Mutations in a minibinder designed against Giardia ribosomal protein L14

The target was ribosomal protein L14 from Giardia.

Target sequence: MSYHRFVEAGRLVYLGDGPDKGKLAVIVDILSTAAVLIDGPTTGVKRQVVSLRWAMLTDQVINISEKPTTEQLKKEIEASPAIDTFMNSVWGKKIQQQRLRAKATFEDMGKIAKLRRERKMAMKRIAMSIK

Starting binder sequence: SEEMRQFRLANRANRYIQLLGRAKDPGLQREYKRRIRALIRRLNDEAIVILFQVLRRKPWLVRNPAILRILREAAGRSRSPDVKRAFRELVAAA

Co-folded model of the target and the binder:
Amino acid sequence: MSYHRFVEAGRLVYLGDGPDKGKLAVIVDILSTAAVLIDGPTTGVKRQVVSLRWAMLTDQVINISEKPTTEQLKKEIEASPAIDTFMNSVWGKKIQQQRLRAKATFEDMGKIAKLRRERKMAMKRIAMSIK
Amino acid sequence: SEEMRQFRLANRANRYIQLLGRAKDPGLQREYKRRIRALIRRLNDEAIVILFQVLRRKPWLVRNPAILRILREAAGRSRSPDVKRAFRELVAAA
Repeated sequence: MSYHRFVEAGRLVYLGDGPDKGKLAVIVDILSTAAVLIDGPTTGVKRQVVSLRWAMLTDQVINISEKPTTEQLKKEIEASPAIDTFMNSVWGKKIQQQRLRAKATFEDMGKIAKLRRERKMAMKRIAMSIK
Repeated sequence: SEEMRQFRLANRANRYIQLLGRAKDPGLQREYKRRIRALIRRLNDEAIVILFQVLRRKPWLVRNPAILRILREAAGRSRSPDVKRAFRELVAAA
């Protein structure tokens, strides 16, 4: 496929590494040949500089202002279908499935922890009743 | 492939154009201009059209006189009607 995904202001990216791994953000500015400024006010990513190696380019580009503030960018992202379009793609659906699996696993761990506490209290009551 | 090589060259030119647009140091500006011109000379007409289409969405870059001059030179060297049309659309959008 002949997709030309340029590194540019407005490009929606998926963070493959770093503290915000797994989240979406928008390139706000190019700072060097290896680093970009990103911001994701609607996706939980604070404005930060990242290595281009961390940023996986999506096919979505948002029409943004020059050097927008986070507030301006939030409005521009909300006015664009880019995130919704990406989340309905094959890649976006895989991300959603991964998030659902992670949530289910966490809830299962909570159930196991509850059952272990109930067992411990039951054993403690038995031990206390023995003279 | 040659298509992928042209894409990489165009994307690199795009990144230097954006860096030129933010650069304040005259020495850095001269170096970026040199690199941009060298990269654009290696682009085929299709890659130049794609580059112009990307820049069309960034009118603040096109309004920069140094950037506009480089893009105008590139369009002037090309005999492609598609390149000349893409350049006219880029200027009209700015």

All structures were computer models, and every effect on binding was predicted from them rather than measured.

The first candidate combined Y16F and K58H. Y16, in the binder's first helix, lay against target T33, while the loop residue K58 packed on target E8 and A9, forming a salt bridge to E8 and a hydrogen bond to the A9 backbone. Predicted binding was improved, and both mutations entered the baseline. F16 still met T33, and H58 kept the packing while hydrogen-bonding to E8. Binder R57 also came near the like-charged target R11. Neither the tyrosine hydroxyl nor the lysine salt bridge appeared essential, but the gain could not be assigned to either mutation.

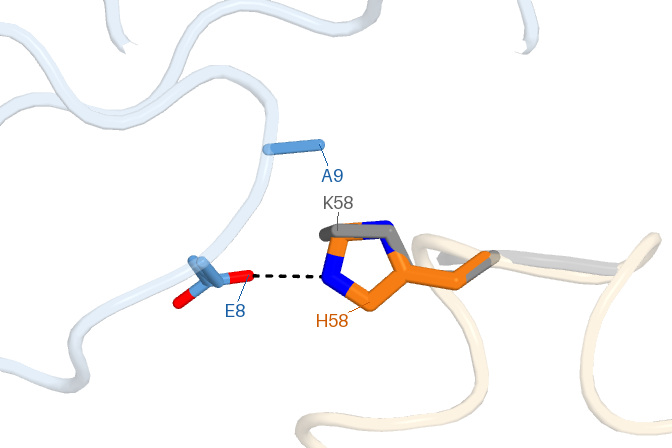
K58H beside target E8 and A9, with the old side chain in gray, the new one in orange and target residues in blue. Only one of the repeated predictions is pictured each time, with dashes for its possible hydrogen bonds; some don't hold up in repeat predictions, and the text doesn't count them.

The next candidate carried A10S and F16L in the first helix, where A10 touched target F6 and F16 touched target T33. Predicted binding was reduced, so the baseline stood. S10 remained against F6, but L16 only grazed T33. The loss may have come from the shorter reach of leucine, a polar hydroxyl beside an aromatic ring, or both.

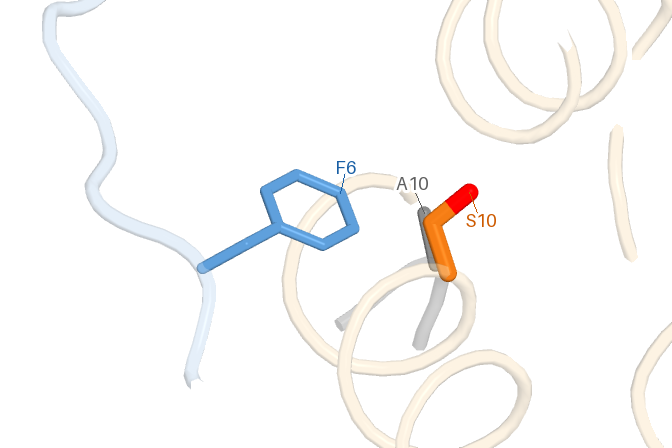
A10S beside target F6.

F16M was then paired with H58D, replacing the ring against target T33 and the histidine that engaged target E8 and A9. Predicted binding was sharply reduced, and the pair was dropped. The model could not place this binder reliably, so its contacts were unknown. Repulsion between aspartate and E8 was a plausible cause, although losing the ring at position 16 could also have contributed.

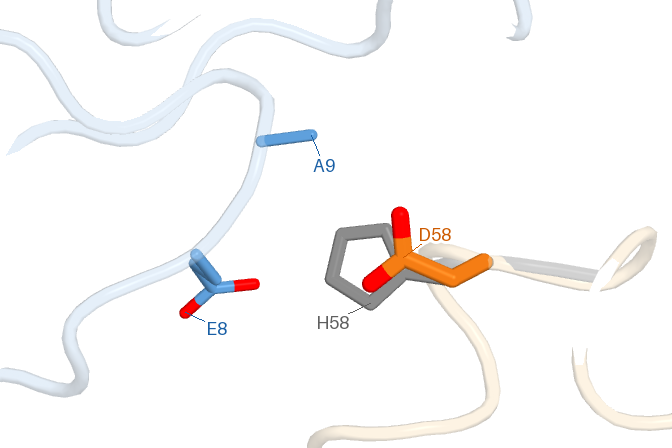
H58D overlaid on the baseline pose, with target E8 and A9.

L19F and W60N altered separate patches. L19, in the first helix, rested on target strand residues I30, L31 and S32, and W60, in the fourth helix, covered target loop residues S65 and E66. This candidate was set aside with greatly reduced predicted binding. F19 touched I30, S32 and T33 but not L31, and binder F16 lost T33. N60 hydrogen-bonded to E66 but no longer reached S65. A new hydrogen bond from binder R22 to the target I30 backbone evidently did not offset the disturbed packing.

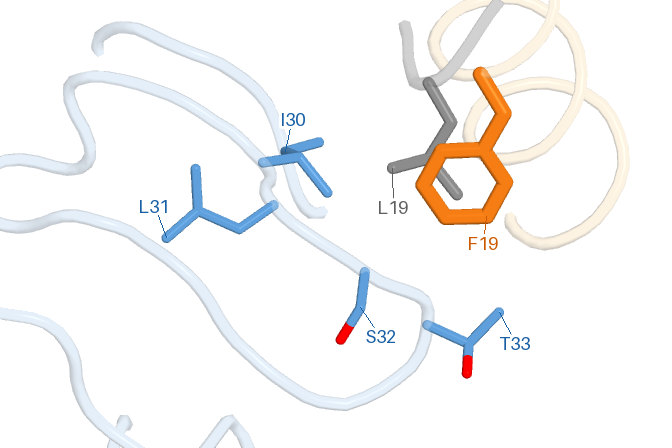
L19F with target I30, L31, S32 and T33.

Another candidate put tyrosine at both sites, with L19Y at the target I30–S32 strand and W60Y at target S65 and E66. Predicted binding was again greatly reduced, and neither mutation was kept. No dependable binding arrangement emerged. A ring may have fitted the leucine site poorly, but the simultaneous loss of tryptophan left the cause open.

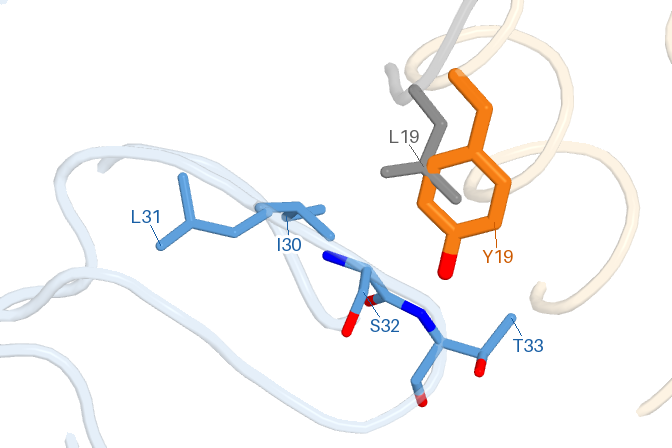
L19Y with target I30, L31, S32 and T33.

V54K changed a third-helix valine that packed against target F6. On its own, it reduced predicted binding, and valine was retained. K54 still touched F6 but brought a positive charge near target R11. Binder F7 also lost target R5 and F6, and binder A10 lost F6. Charge repulsion and looser packing around F6 probably both counted against lysine.

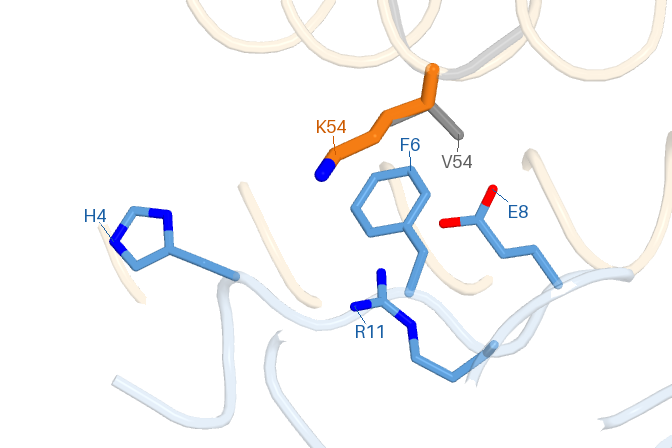
V54K with target H4, F6, E8 and R11.

R15I replaced a first-helix arginine that lay across target V7 and I30. Predicted binding was improved, and I15 joined the baseline. Isoleucine touched the same residues, while binder Q18 gained a hydrogen bond to the V7 backbone. Because V7 and I30 offered a nonpolar surface, an uncharged hydrophobic side chain probably suited the site better than arginine.

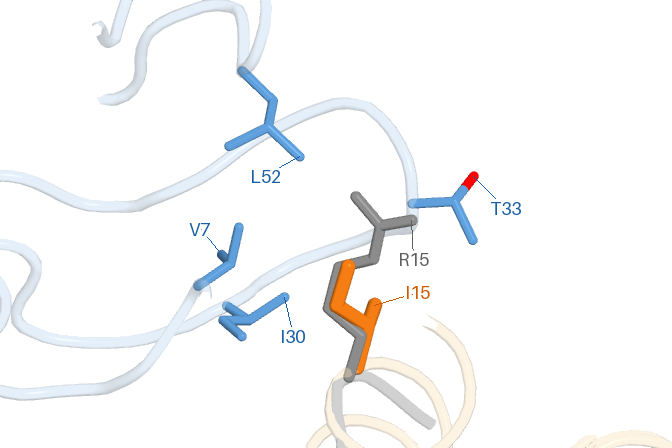
R15I with target V7, I30, T33 and L52.

E3Q and I15M followed. E3, near the binder's N terminus, only brushed target M1, whereas I15 sat on target V7 and I30. Predicted binding was essentially unchanged, and the baseline was kept. Q3 had no persistent target contact. M15 held V7 and I30 and also reached target T33, though binder Q18 lost its bond to the V7 backbone. Position 15 thus seemed to accept more than one hydrophobic shape.

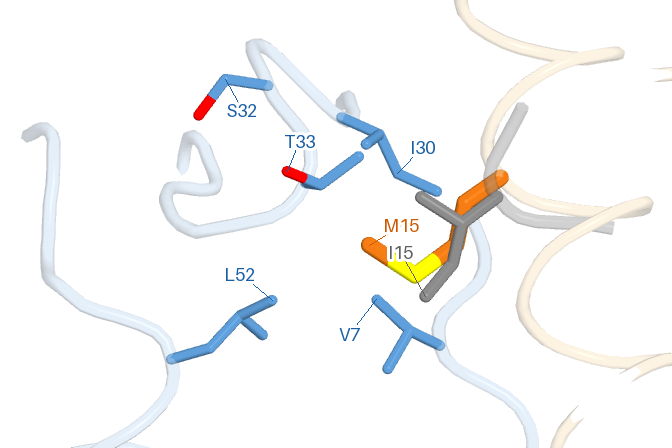
I15M with target V7, I30, S32, T33 and L52.

The next pair was F7L and E46A. Binder F7, in the first helix, packed on target H4, R5 and F6, and E46, in the third, had marginal contact with target M1. The pair left predicted binding about unchanged and was not adopted. L7 touched only H4, A46 made no lasting contact, and binder Q18 again lost its bond to the target V7 backbone. These lost contacts apparently contributed little.

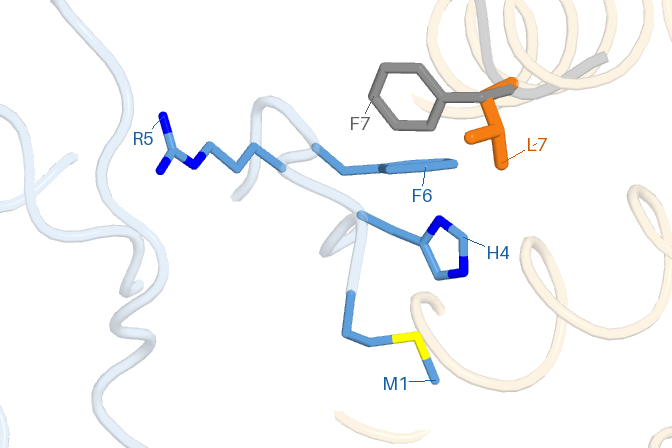
F7L with target M1, H4, R5 and F6.

L19Y was revisited with A47L. L19 packed on target I30, L31 and S32, while A47, in the third helix, did not consistently touch the target. Predicted binding was reduced, and the candidate was discarded. L47 likewise stayed clear of the target, and Y19 kept I30 and S32 but lost L31. Binder I15 lost I30, Q18 lost its bond to the target V7 backbone, and R22 approached the like-charged target K67. With W60 intact here, the result pointed more directly to a poor fit for tyrosine, though an indirect effect of A47L remained possible.

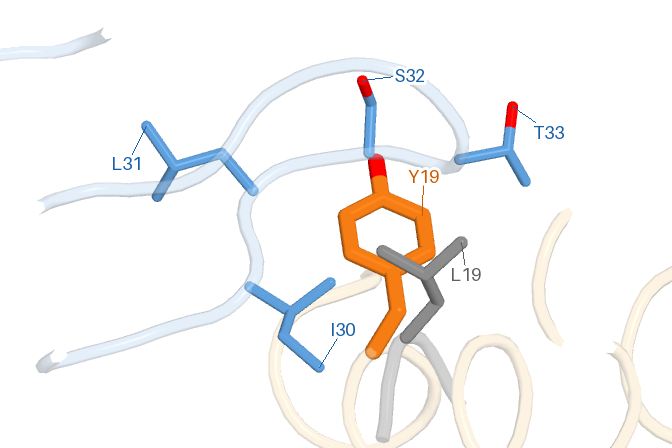
L19Y with target I30, L31, S32 and T33.

E3R and E46Q replaced the binder glutamates that skimmed target M1. Predicted binding was effectively unchanged, so the baseline remained. Neither new residue settled against the target, and binder Q18 stopped packing on target E8. Charge at these peripheral positions seemed to matter little.

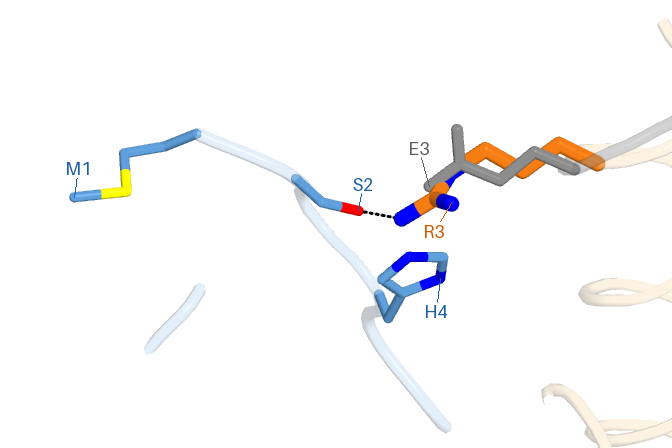
E3R with target M1, S2 and H4.

F7L was next tested alone, removing the binder ring that contacted target H4, R5 and F6. With predicted binding about unchanged, F7 stayed in the baseline. L7 again met only H4, suggesting that the wider reach of phenylalanine was dispensable.

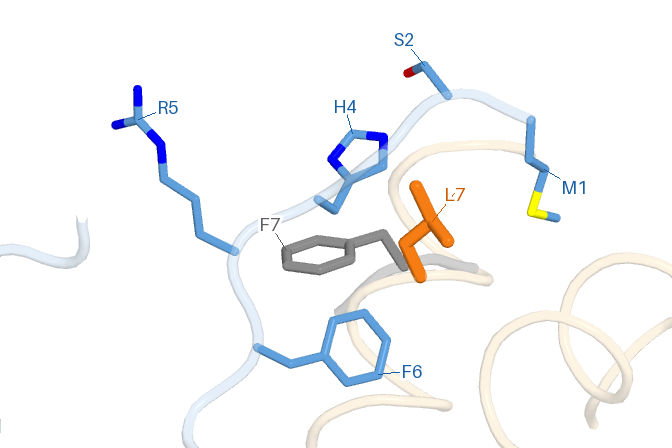
F7L with target M1, S2, H4, R5 and F6.

E3M and E46M put methionine in place of both glutamates at the fringe of target M1. Predicted binding was once more largely unchanged, and neither was carried forward. M3 just reached target S2, M46 found no stable partner, and binder F7 lost target R5 and F6. The target's N-terminal tip appeared to offer little hydrophobic surface to grip.

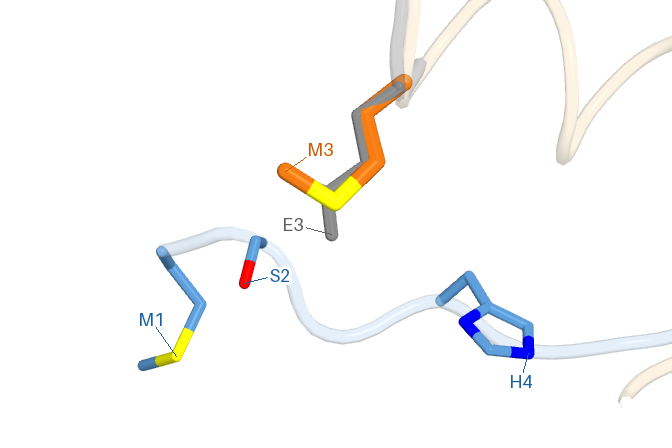
E3M with target M1, S2 and H4.

N14A was combined with K33E. N14, in the first helix, packed on target F6 and hydrogen-bonded to the target V7 backbone, while binder K33, in the second helix, had no regular target contact. Predicted binding was improved, and both mutations entered the baseline. A14 kept F6 without the hydrogen bond, E33 remained outside the interface, and binder I15 lost target I30. The contacts did not explain the gain. Alanine's preference for helices or the shift in overall charge may have helped, but the mutations were not tested separately.

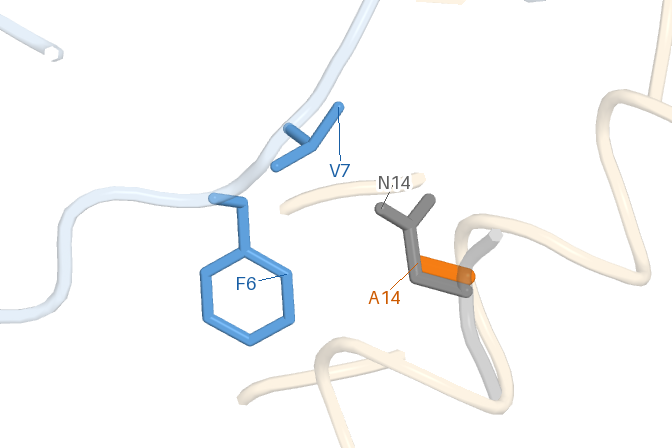
N14A with target F6 and V7.

F7V and A14K changed binder residues around target F6, with F7 also contacting target H4 and R5. Predicted binding was strongly reduced, and the baseline was retained. V7 of the binder touched only H4, while K14 remained on F6. Binder I15 regained target I30, but Q18 gave up its packing on target E8 and its backbone bonds to target V7 and A9, bonding to target D29 instead. Since F7L had lost the same direct contacts harmlessly, crowding by the long, charged lysine was the likelier cause, though valine could not be excluded.

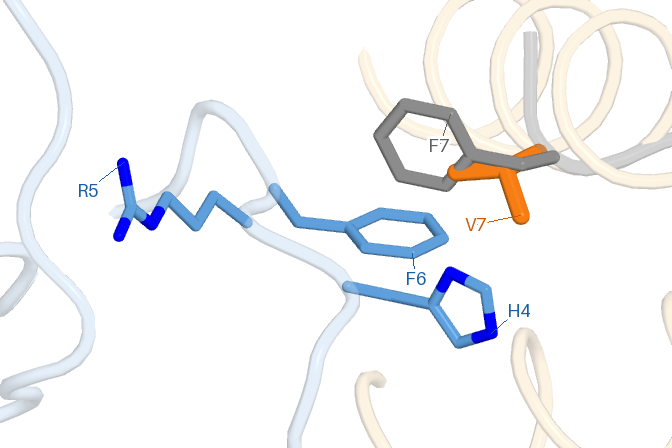
F7V with target H4, R5 and F6.

N11L and L19N exchanged polar and nonpolar character along the first helix. Binder N11 packed on target F6 and hydrogen-bonded to the target V7 backbone, and L19 lay on target I30, L31 and S32. Predicted binding was greatly reduced, and both mutations were rejected. The model gave no trustworthy placement for the binder. Leucine could not supply the side-chain hydrogen bond, and asparagine was probably a poor match for the strand, so either could have been responsible.

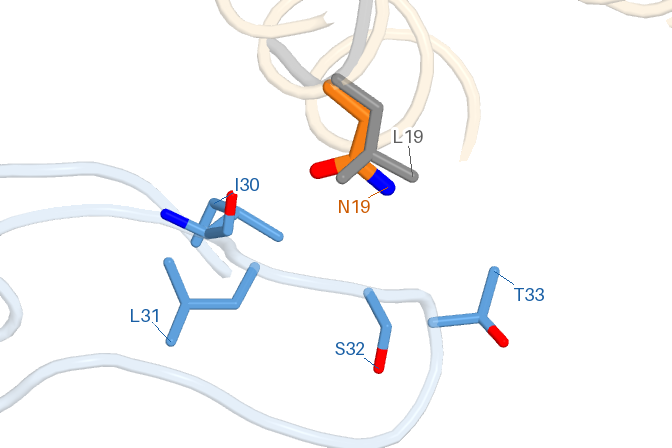
L19N overlaid on the baseline pose, with target I30, L31, S32 and T33.

The best design overall carried N14A, R15I, Y16F, K33E and K58H. Its predicted binding was greatly improved over the start, and its interface was modelled with confidence.

Final binder sequence: SEEMRQFRLANRAAIFIQLLGRAKDPGLQREYERRIRALIRRLNDEAIVILFQVLRRHPWLVRNPAILRILREAAGRSRSPDVKRAFRELVAAA

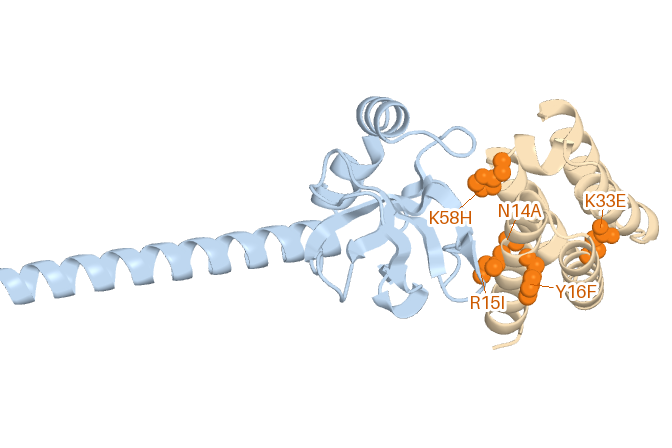
The final complex, with the target in pale blue, the binder in pale orange and side chains that differ from the start as orange spheres.

Overall, the predictions favored a binder that surrounded target F6 with small or nonpolar side chains, here A10, A14, I50 and V54, with phenylalanine or leucine at position 7. They favored a hydrophobic residue at 15 against target V7, phenylalanine at 16 against target T33, and leucine at 19 on target I30–S32. Binder N11 and Q18 supplied hydrogen bonds to the target backbone at V7 and, for Q18, A9. H58 and R57 engaged target E8, R22 paired with target D29, and W60 covered target S65 and E66. Several of these preferences rested on paired mutations, and Q18, R22, I50 and R57 were never varied.

The predictions argued against lysine at 54 and, less directly, against lysine at 14, aspartate at 58, aromatic or polar replacements for L19, and giving up N11 or W60. Positions 3 and 46, near the target's N terminus, tolerated varied side chains but offered no predicted gain.